# Shaping a minibinder against a *Picrophilus torridus* acetyltransferase

Target acetyltransferase, possibly a single domain of the enzyme: MPLKIREFNDNDINGIYKVEMLSFGRGAYSYEMIDEMLHDKNSITLVLDNNNIIGYATAVKLNSSSMDVESIAVIPEYQGHGYGKLLLSSLEDKMRGLGYLYSILEVRSMNYRAISMYKKNGYREIEYIKNYYEVNDPGGRDAIRMIKSLH

Starting 70-residue minibinder: MDELYEFLRELLRDIREYERELGRERSPFGLIYLSRKESKIESFIAFIAIEFGLTYEEIMEMLREIAEEE

Here is the predicted structure of the unmutated complex.
Amino acid sequence: MPLKIREFNDNDINGIYKVEMLSFGRGAYSYEMIDEMLHDKNSITLVLDNNNIIGYATAVKLNSSSMDVESIAVIPEYQGHGYGKLLLSSLEDKMRGLGYLYSILEVRSMNYRAISMYKKNGYREIEYIKNYYEVNDPGGRDAIRMIKSLH
Amino acid sequence: MDELYEFLRELLRDIREYERELGRERSPFGLIYLSRKESKIESFIAFIAIEFGLTYEEIMEMLREIAEEE
Repeated sequence: MPLKIREFNDNDINGIYKVEMLSFGRGAYSYEMIDEMLHDKNSITLVLDNNNIIGYATAVKLNSSSMDVESIAVIPEYQGHGYGKLLLSSLEDKMRGLGYLYSILEVRSMNYRAISMYKKNGYREIEYIKNYYEVNDPGGRDAIRMIKSLH
Repeated sequence: MDELYEFLRELLRDIREYERELGRERSPFGLIYLSRKESKIESFIAFIAIEFGLTYEEIMEMLREIAEEE
């Protein structure tokens, strides 16, 4: 079955929530927070569709020139295949198409795989933030804030 | 520098709009959200200073001057 990236629709919400829960566990957004984020008129959400939803990514407007990459998740079974990078690149293309100049995000400071992927894709570390995440996991509670020029 | 000033004018308007949208927030979850977005805006300003070869203080002074003119 061919895998594809597409914009989310309302039928995807339960699938997206399952990805969120499988990826972040106790640190996952609640269903209500996911629903609000996905329907925010200033948000863009892409899904990774392989007969079911196996990943998603959401960007939200921060200001007129920048968007936040609020969440990127791929279920553990499908990690390590470049799908996170594919979602990120596709999201960045949407941001560029809308005229945004910057992409900003936070990542757990010990999530070395994600940090490496962001750096290889042009993100730069701009801030280290202690205790950014309430719920601890192997990535730690601290965040690294990163930014990329899209132009 | 006219391009930088216009960029900062738009940024200041974005900040003011953000503050108006969230200025009425009283819930614990809303306050956490507000704090995170404010922190991102501050980091963005610092990053922009670097991009234009300026100090944070120089950017903040420019923003203050624009705010006084408008």

The site lies mainly on the target's strands, where a hydrophobic patch (Leu62, Tyr102, Ile147) adjoins an acidic cluster (Asp68, Glu70, Glu106) and Arg145. The binder's second helix covers this surface, while its first helix meets target residues Asn63 to Ser65. Below, residues belong to the binder unless assigned to the target. All structures and binding effects are computed, and none comes from experiment.

## Round 1: p.Lys37Gln

The replacement p.Lys37Gln leaves predicted affinity about the same. Both side chains rest against target Leu62 from the second helix. Glutamine adds hydrogen bonds to the backbone of target Lys61 and Leu62, to no evident benefit, so the starting design remains the current lead.

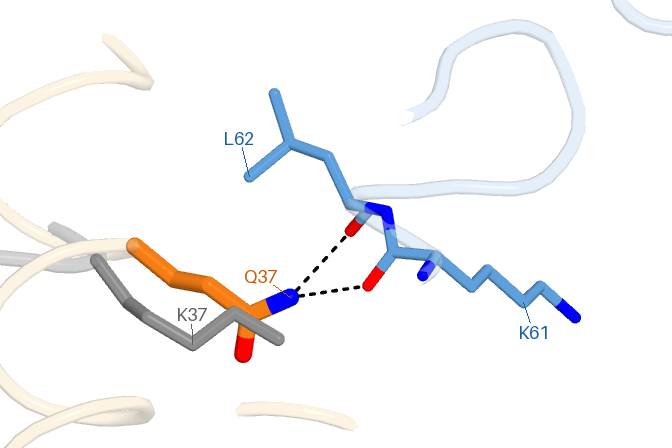
The p.Lys37Gln replacement, with the old side chain gray, the new one orange, and target Lys61 and Leu62 blue. The close-ups each come from a single predicted structure, whose polar contacts are dashed; the text counts only contacts that most of the models share.

## Round 2: p.Lys37Glu and p.Lys40Ala

Together, p.Lys37Glu and p.Lys40Ala give a poorer predicted binder, which cannot be placed reliably on the target. Alanine cannot form the salt bridges that join Lys40 to target Asp68, Glu70 and Glu106, and glutamate adds negative charge nearby. Either change could be responsible.

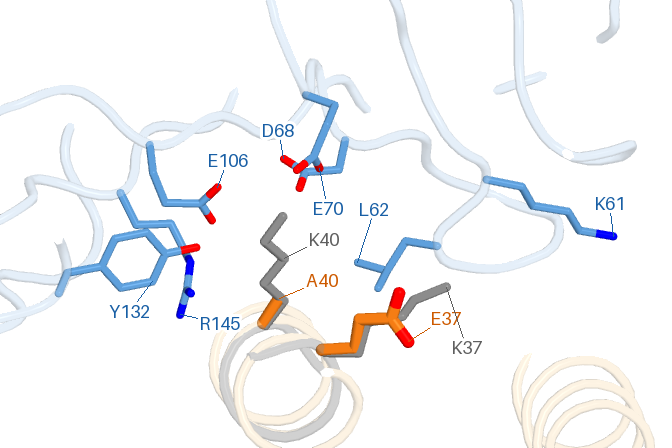
The p.Lys37Glu and p.Lys40Ala replacements beside target Leu62, Asp68, Glu70 and Glu106.

## Round 3: p.Ile41Thr

With p.Ile41Thr in the second helix, computed binding goes up, and the variant becomes the current lead. Both residues only graze target Leu62, so local contacts do not explain the gain. Elsewhere, Leu11 now meets target Asn63 and Phe29 meets target Met33, perhaps reflecting a small shift in seating.

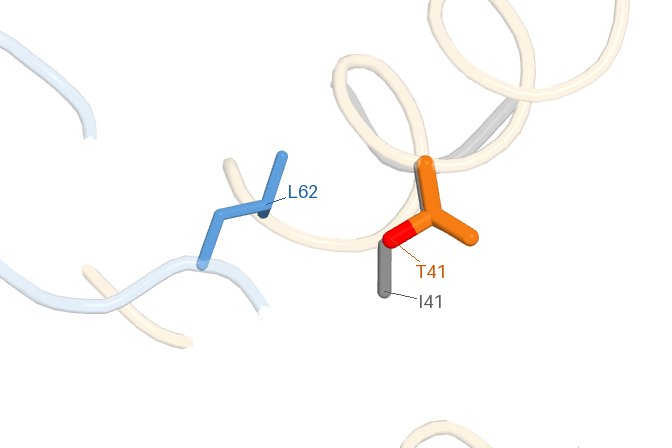
The p.Ile41Thr replacement near target Leu62.

## Round 4: p.Ser43Gln

The p.Ser43Gln variant ranks far worse, and its bound position is uncertain. In the current lead, this second-helix serine hydrogen-bonds to target Glu127 and Arg145. Glutamine is also polar, but is probably too long for the same space.

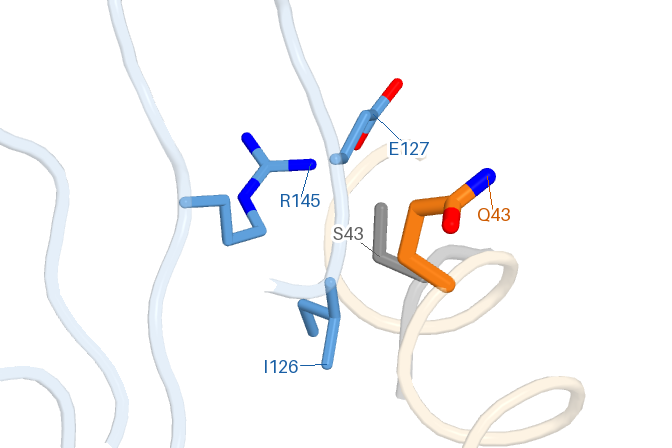
The p.Ser43Gln replacement with target Ile126, Glu127 and Arg145.

## Round 5: p.Leu11Phe and p.Phe44Lys

Combining p.Leu11Phe with p.Phe44Lys is predicted to impair binding severely, and no dependable complex emerges. Phe44 ordinarily nestles against target Ser66, Tyr102 and Ile147, where burying a charge would be costly. A bulkier residue 11 might also crowd target Asn63, and the two effects cannot be separated.

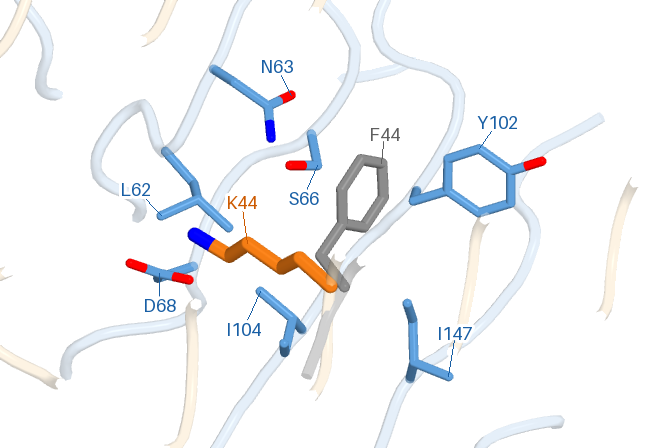
The p.Phe44Lys replacement, overlaid on the earlier design's pose, with target Ser66, Tyr102 and Ile147.

## Round 6: p.Phe7Ala and p.Pro28Thr

With p.Phe7Ala in the first helix and p.Pro28Thr in the loop, predicted affinity decreases. Alanine gives up the ring's packing against target Ser65 and Tyr102, and Lys40 loses its salt bridge to target Glu70. Unlike proline, Thr28 engages target Met33 and Glu36, but the rearranged loop contacts apparently do not compensate.

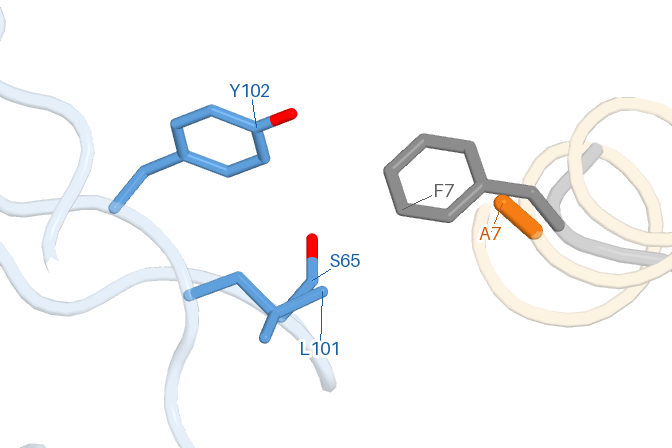
The p.Phe7Ala replacement beside target Ser65, Leu101 and Tyr102.

## Round 7: p.Lys40Arg

The replacement p.Lys40Arg yields a better predicted binder and is carried forward. Arginine keeps the salt bridges to the target's acidic cluster and adds packing against target Glu106. Its broad guanidinium group may span these carboxylates more effectively, outweighing the nearby like charge of target Arg145.

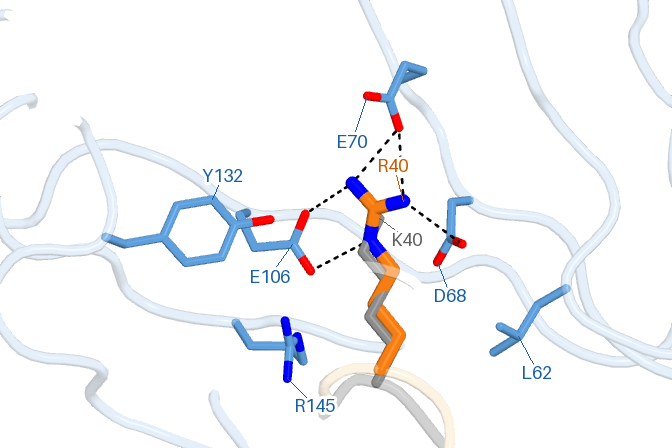
The p.Lys40Arg replacement among target Asp68, Glu70, Glu106 and Arg145.

## Round 8: p.Lys37Gln

Applied to the current lead, p.Lys37Gln again ranks about the same and is not kept. Contact with target Leu62 persists, and a hydrogen bond forms to the backbone of target Lys61. Such a bond may merely replace one made with water.

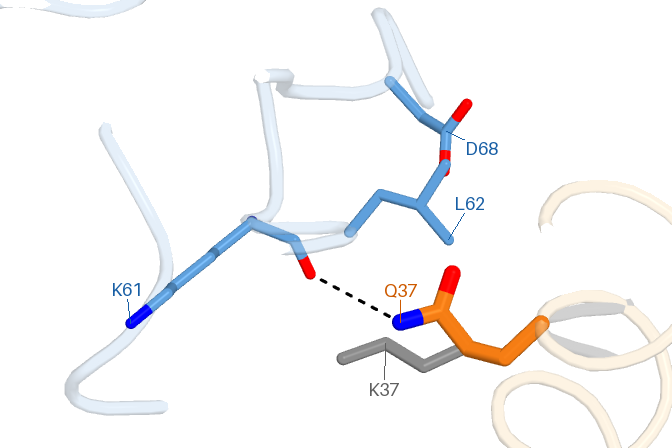
The p.Lys37Gln replacement with target Lys61, Leu62 and Asp68.

## Round 9: p.Phe29Tyr and p.Arg40Lys

When p.Phe29Tyr accompanies p.Arg40Lys, computed binding goes down. The loop's ring trades target Met33 for target Met37, and its backbone hydrogen-bonds to target Glu36. Lysine retains the salt bridges, yet round 7 suggests that losing arginine is the likelier cause.

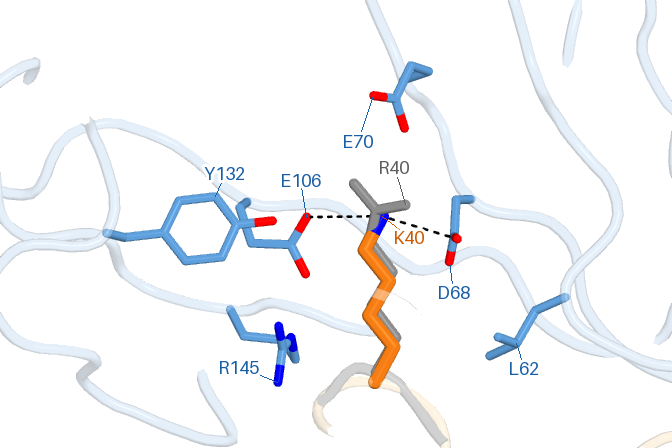
The p.Arg40Lys replacement among target Asp68, Glu70, Glu106 and Arg145.

## Round 10: p.Ser39Trp and p.Ser43Tyr

The pair p.Ser39Trp and p.Ser43Tyr makes a much poorer predicted binder, with no trustworthy placement. Both serines hydrogen-bond to target Arg145, and Ser43 also to target Glu127. Large rings probably keep the helix from approaching closely, although neither replacement is tested alone.

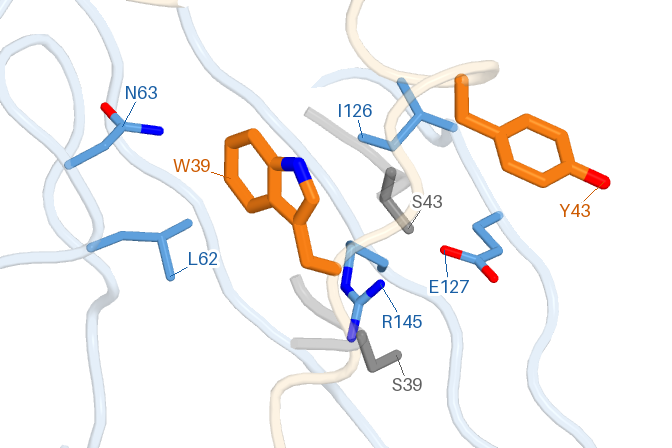
The p.Ser39Trp and p.Ser43Tyr replacements near target Ile126, Glu127 and Arg145.

## Round 11: p.Phe29Tyr

Alone, p.Phe29Tyr leaves computed binding essentially unchanged and is not adopted. The ring again shifts from target Met33 to target Met37, and the residue gains hydrogen bonds to target Glu36 and Asp40. This neutral result further implicates lysine in round 9.

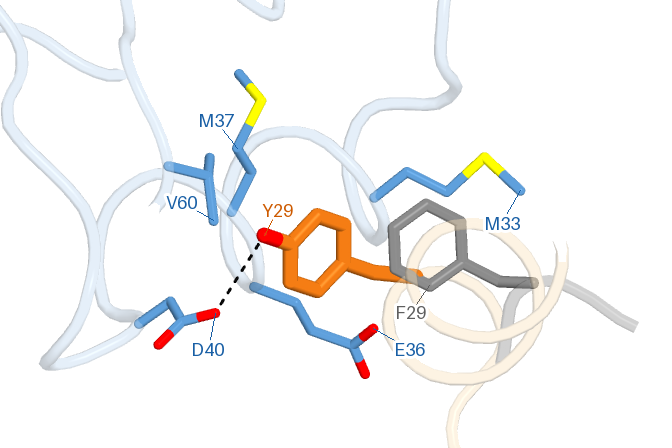
The p.Phe29Tyr replacement with target Met33, Glu36, Met37 and Asp40.

## Round 12: p.Tyr33Trp and p.Lys37Tyr

With p.Tyr33Trp and p.Lys37Tyr in the second helix, predicted affinity increases greatly, and both enter the current lead. Whereas Tyr33 touches target Val60, tryptophan lies against target Met33 and hydrogen-bonds to target Glu36. Tyr37 keeps lysine's partner, target Leu62, but offers it a broad aromatic face. Better hydrophobic packing plausibly outweighs the lost hydrogen bond between Glu10 and target Ser64, though this round cannot divide the credit.

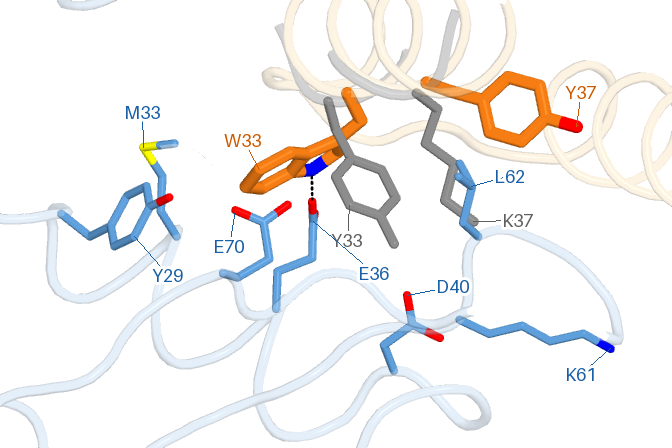
The p.Tyr33Trp and p.Lys37Tyr replacements with target Met33, Glu36 and Leu62.

## Round 13: p.Tyr37Gln

The replacement p.Tyr37Gln is predicted to impair binding sharply. Glutamine still touches target Leu62 and hydrogen-bonds to its backbone, and Glu10 regains its bond to target Ser64. With Trp33 present, the ring at position 37 thus appears to matter much more than these polar contacts.

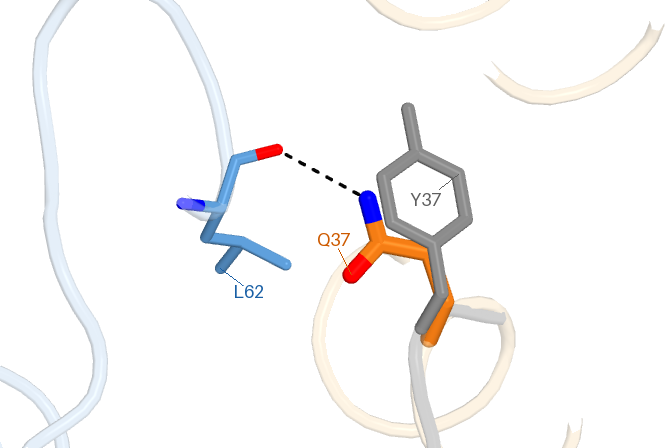
The p.Tyr37Gln replacement beside target Leu62.

## Round 14: p.Phe29Tyr

In the current lead, p.Phe29Tyr makes little difference to predicted affinity, so phenylalanine stays. Either ring lies against target Glu32 and Met33, and tyrosine also reaches target Glu36. The hydroxyl seems tolerated but dispensable.

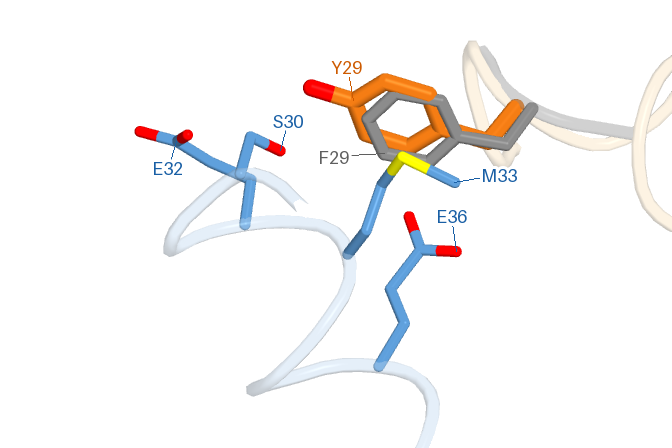
The p.Phe29Tyr replacement with target Ser30, Glu32, Met33 and Glu36.

## Round 15: p.Arg36Lys

The second-helix variant p.Arg36Lys ranks worse. Lysine preserves the salt bridge to target Glu70 and the packing against target Tyr132, but loses the hydrogen bond to target Tyr29. Arg40 also loses its packing against target Glu106. Arginine's branched tip probably serves several partners better than a single amino group can.

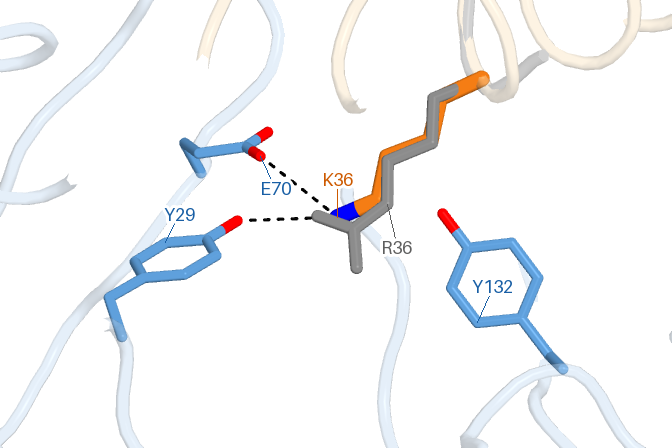
The p.Arg36Lys replacement with target Tyr29, Glu70 and Tyr132.

## Round 16: p.Ser27Thr

After p.Ser27Thr in the loop, computed binding goes down. Threonine keeps the hydrogen bond to target Glu36 and adds packing against it, so the contacts do not explain the decline.

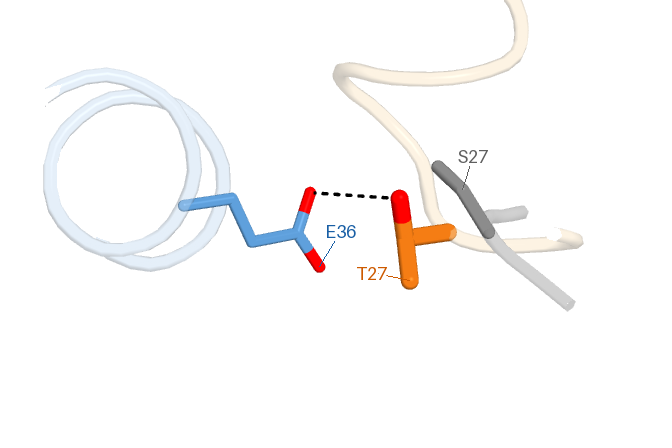
The p.Ser27Thr replacement beside target Glu36.

## Round 17: p.Phe7Ser

The replacement p.Phe7Ser gives a poorer predicted binder. Serine loses the ring's contact with target Ser65 and finds no lasting substitute, although Phe29 and Trp33 gain contacts elsewhere. Together with round 6, this suggests that position 7 needs bulk to reach the target.

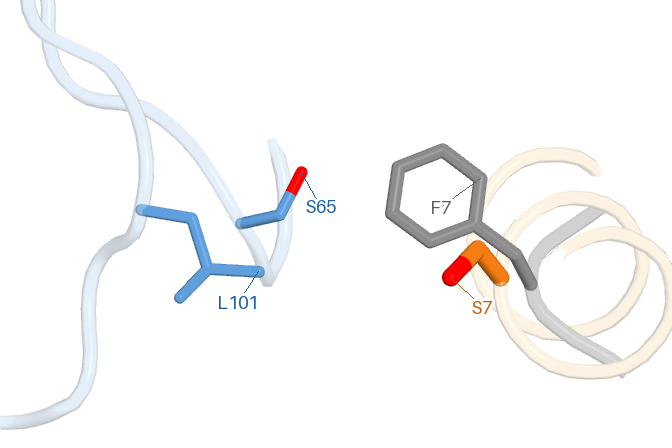
The p.Phe7Ser replacement near target Ser65 and Leu101.

## The final design

The best design comes from round 12 and ranks far better than the start. It carries p.Tyr33Trp, p.Lys37Tyr, p.Lys40Arg and p.Ile41Thr, and its interface is predicted with confidence.

Final sequence: MDELYEFLRELLRDIREYERELGRERSPFGLIWLSRYESRTESFIAFIAIEFGLTYEEIMEMLREIAEEE

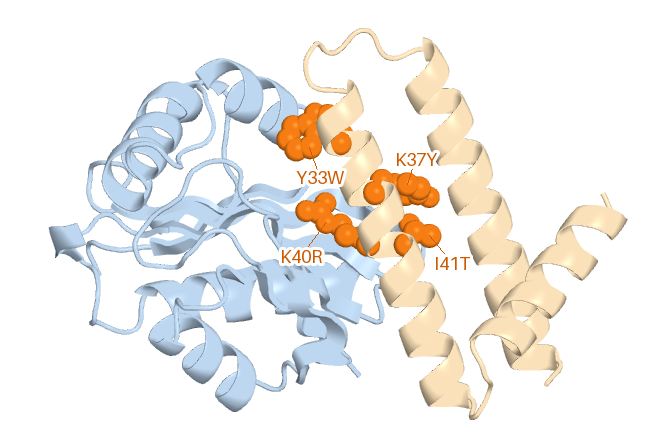
The whole final complex, with the target pale blue, the binder pale orange, and side chains that differ from the start as orange spheres.

## What this target wants from a binder

The predictions favor a second helix that combines aromatic packing with positive charge. Tyr37 covers target Leu62, while Arg36 and Arg40 engage the target's acidic cluster, each ranking above lysine. Trp33 lies against target Met33, and Phe44 and Phe47 cover target Tyr102 and Ile147, although their individual contributions are not isolated.

The models also favor small polar residues facing target Glu127 and Arg145, with clearer evidence for Ser43 than for Ser39. Around this core they prefer a bulky Phe7 and, for less evident reasons, Thr41 and Ser27. Position 29 accepts phenylalanine or tyrosine.

The predictions argue against enlarging the serines, removing positive charge near the acidic cluster, or placing polar side chains where rings cover the hydrophobic patch. An added hydrogen bond, as glutamine at position 37 shows, does not by itself make a better predicted binder.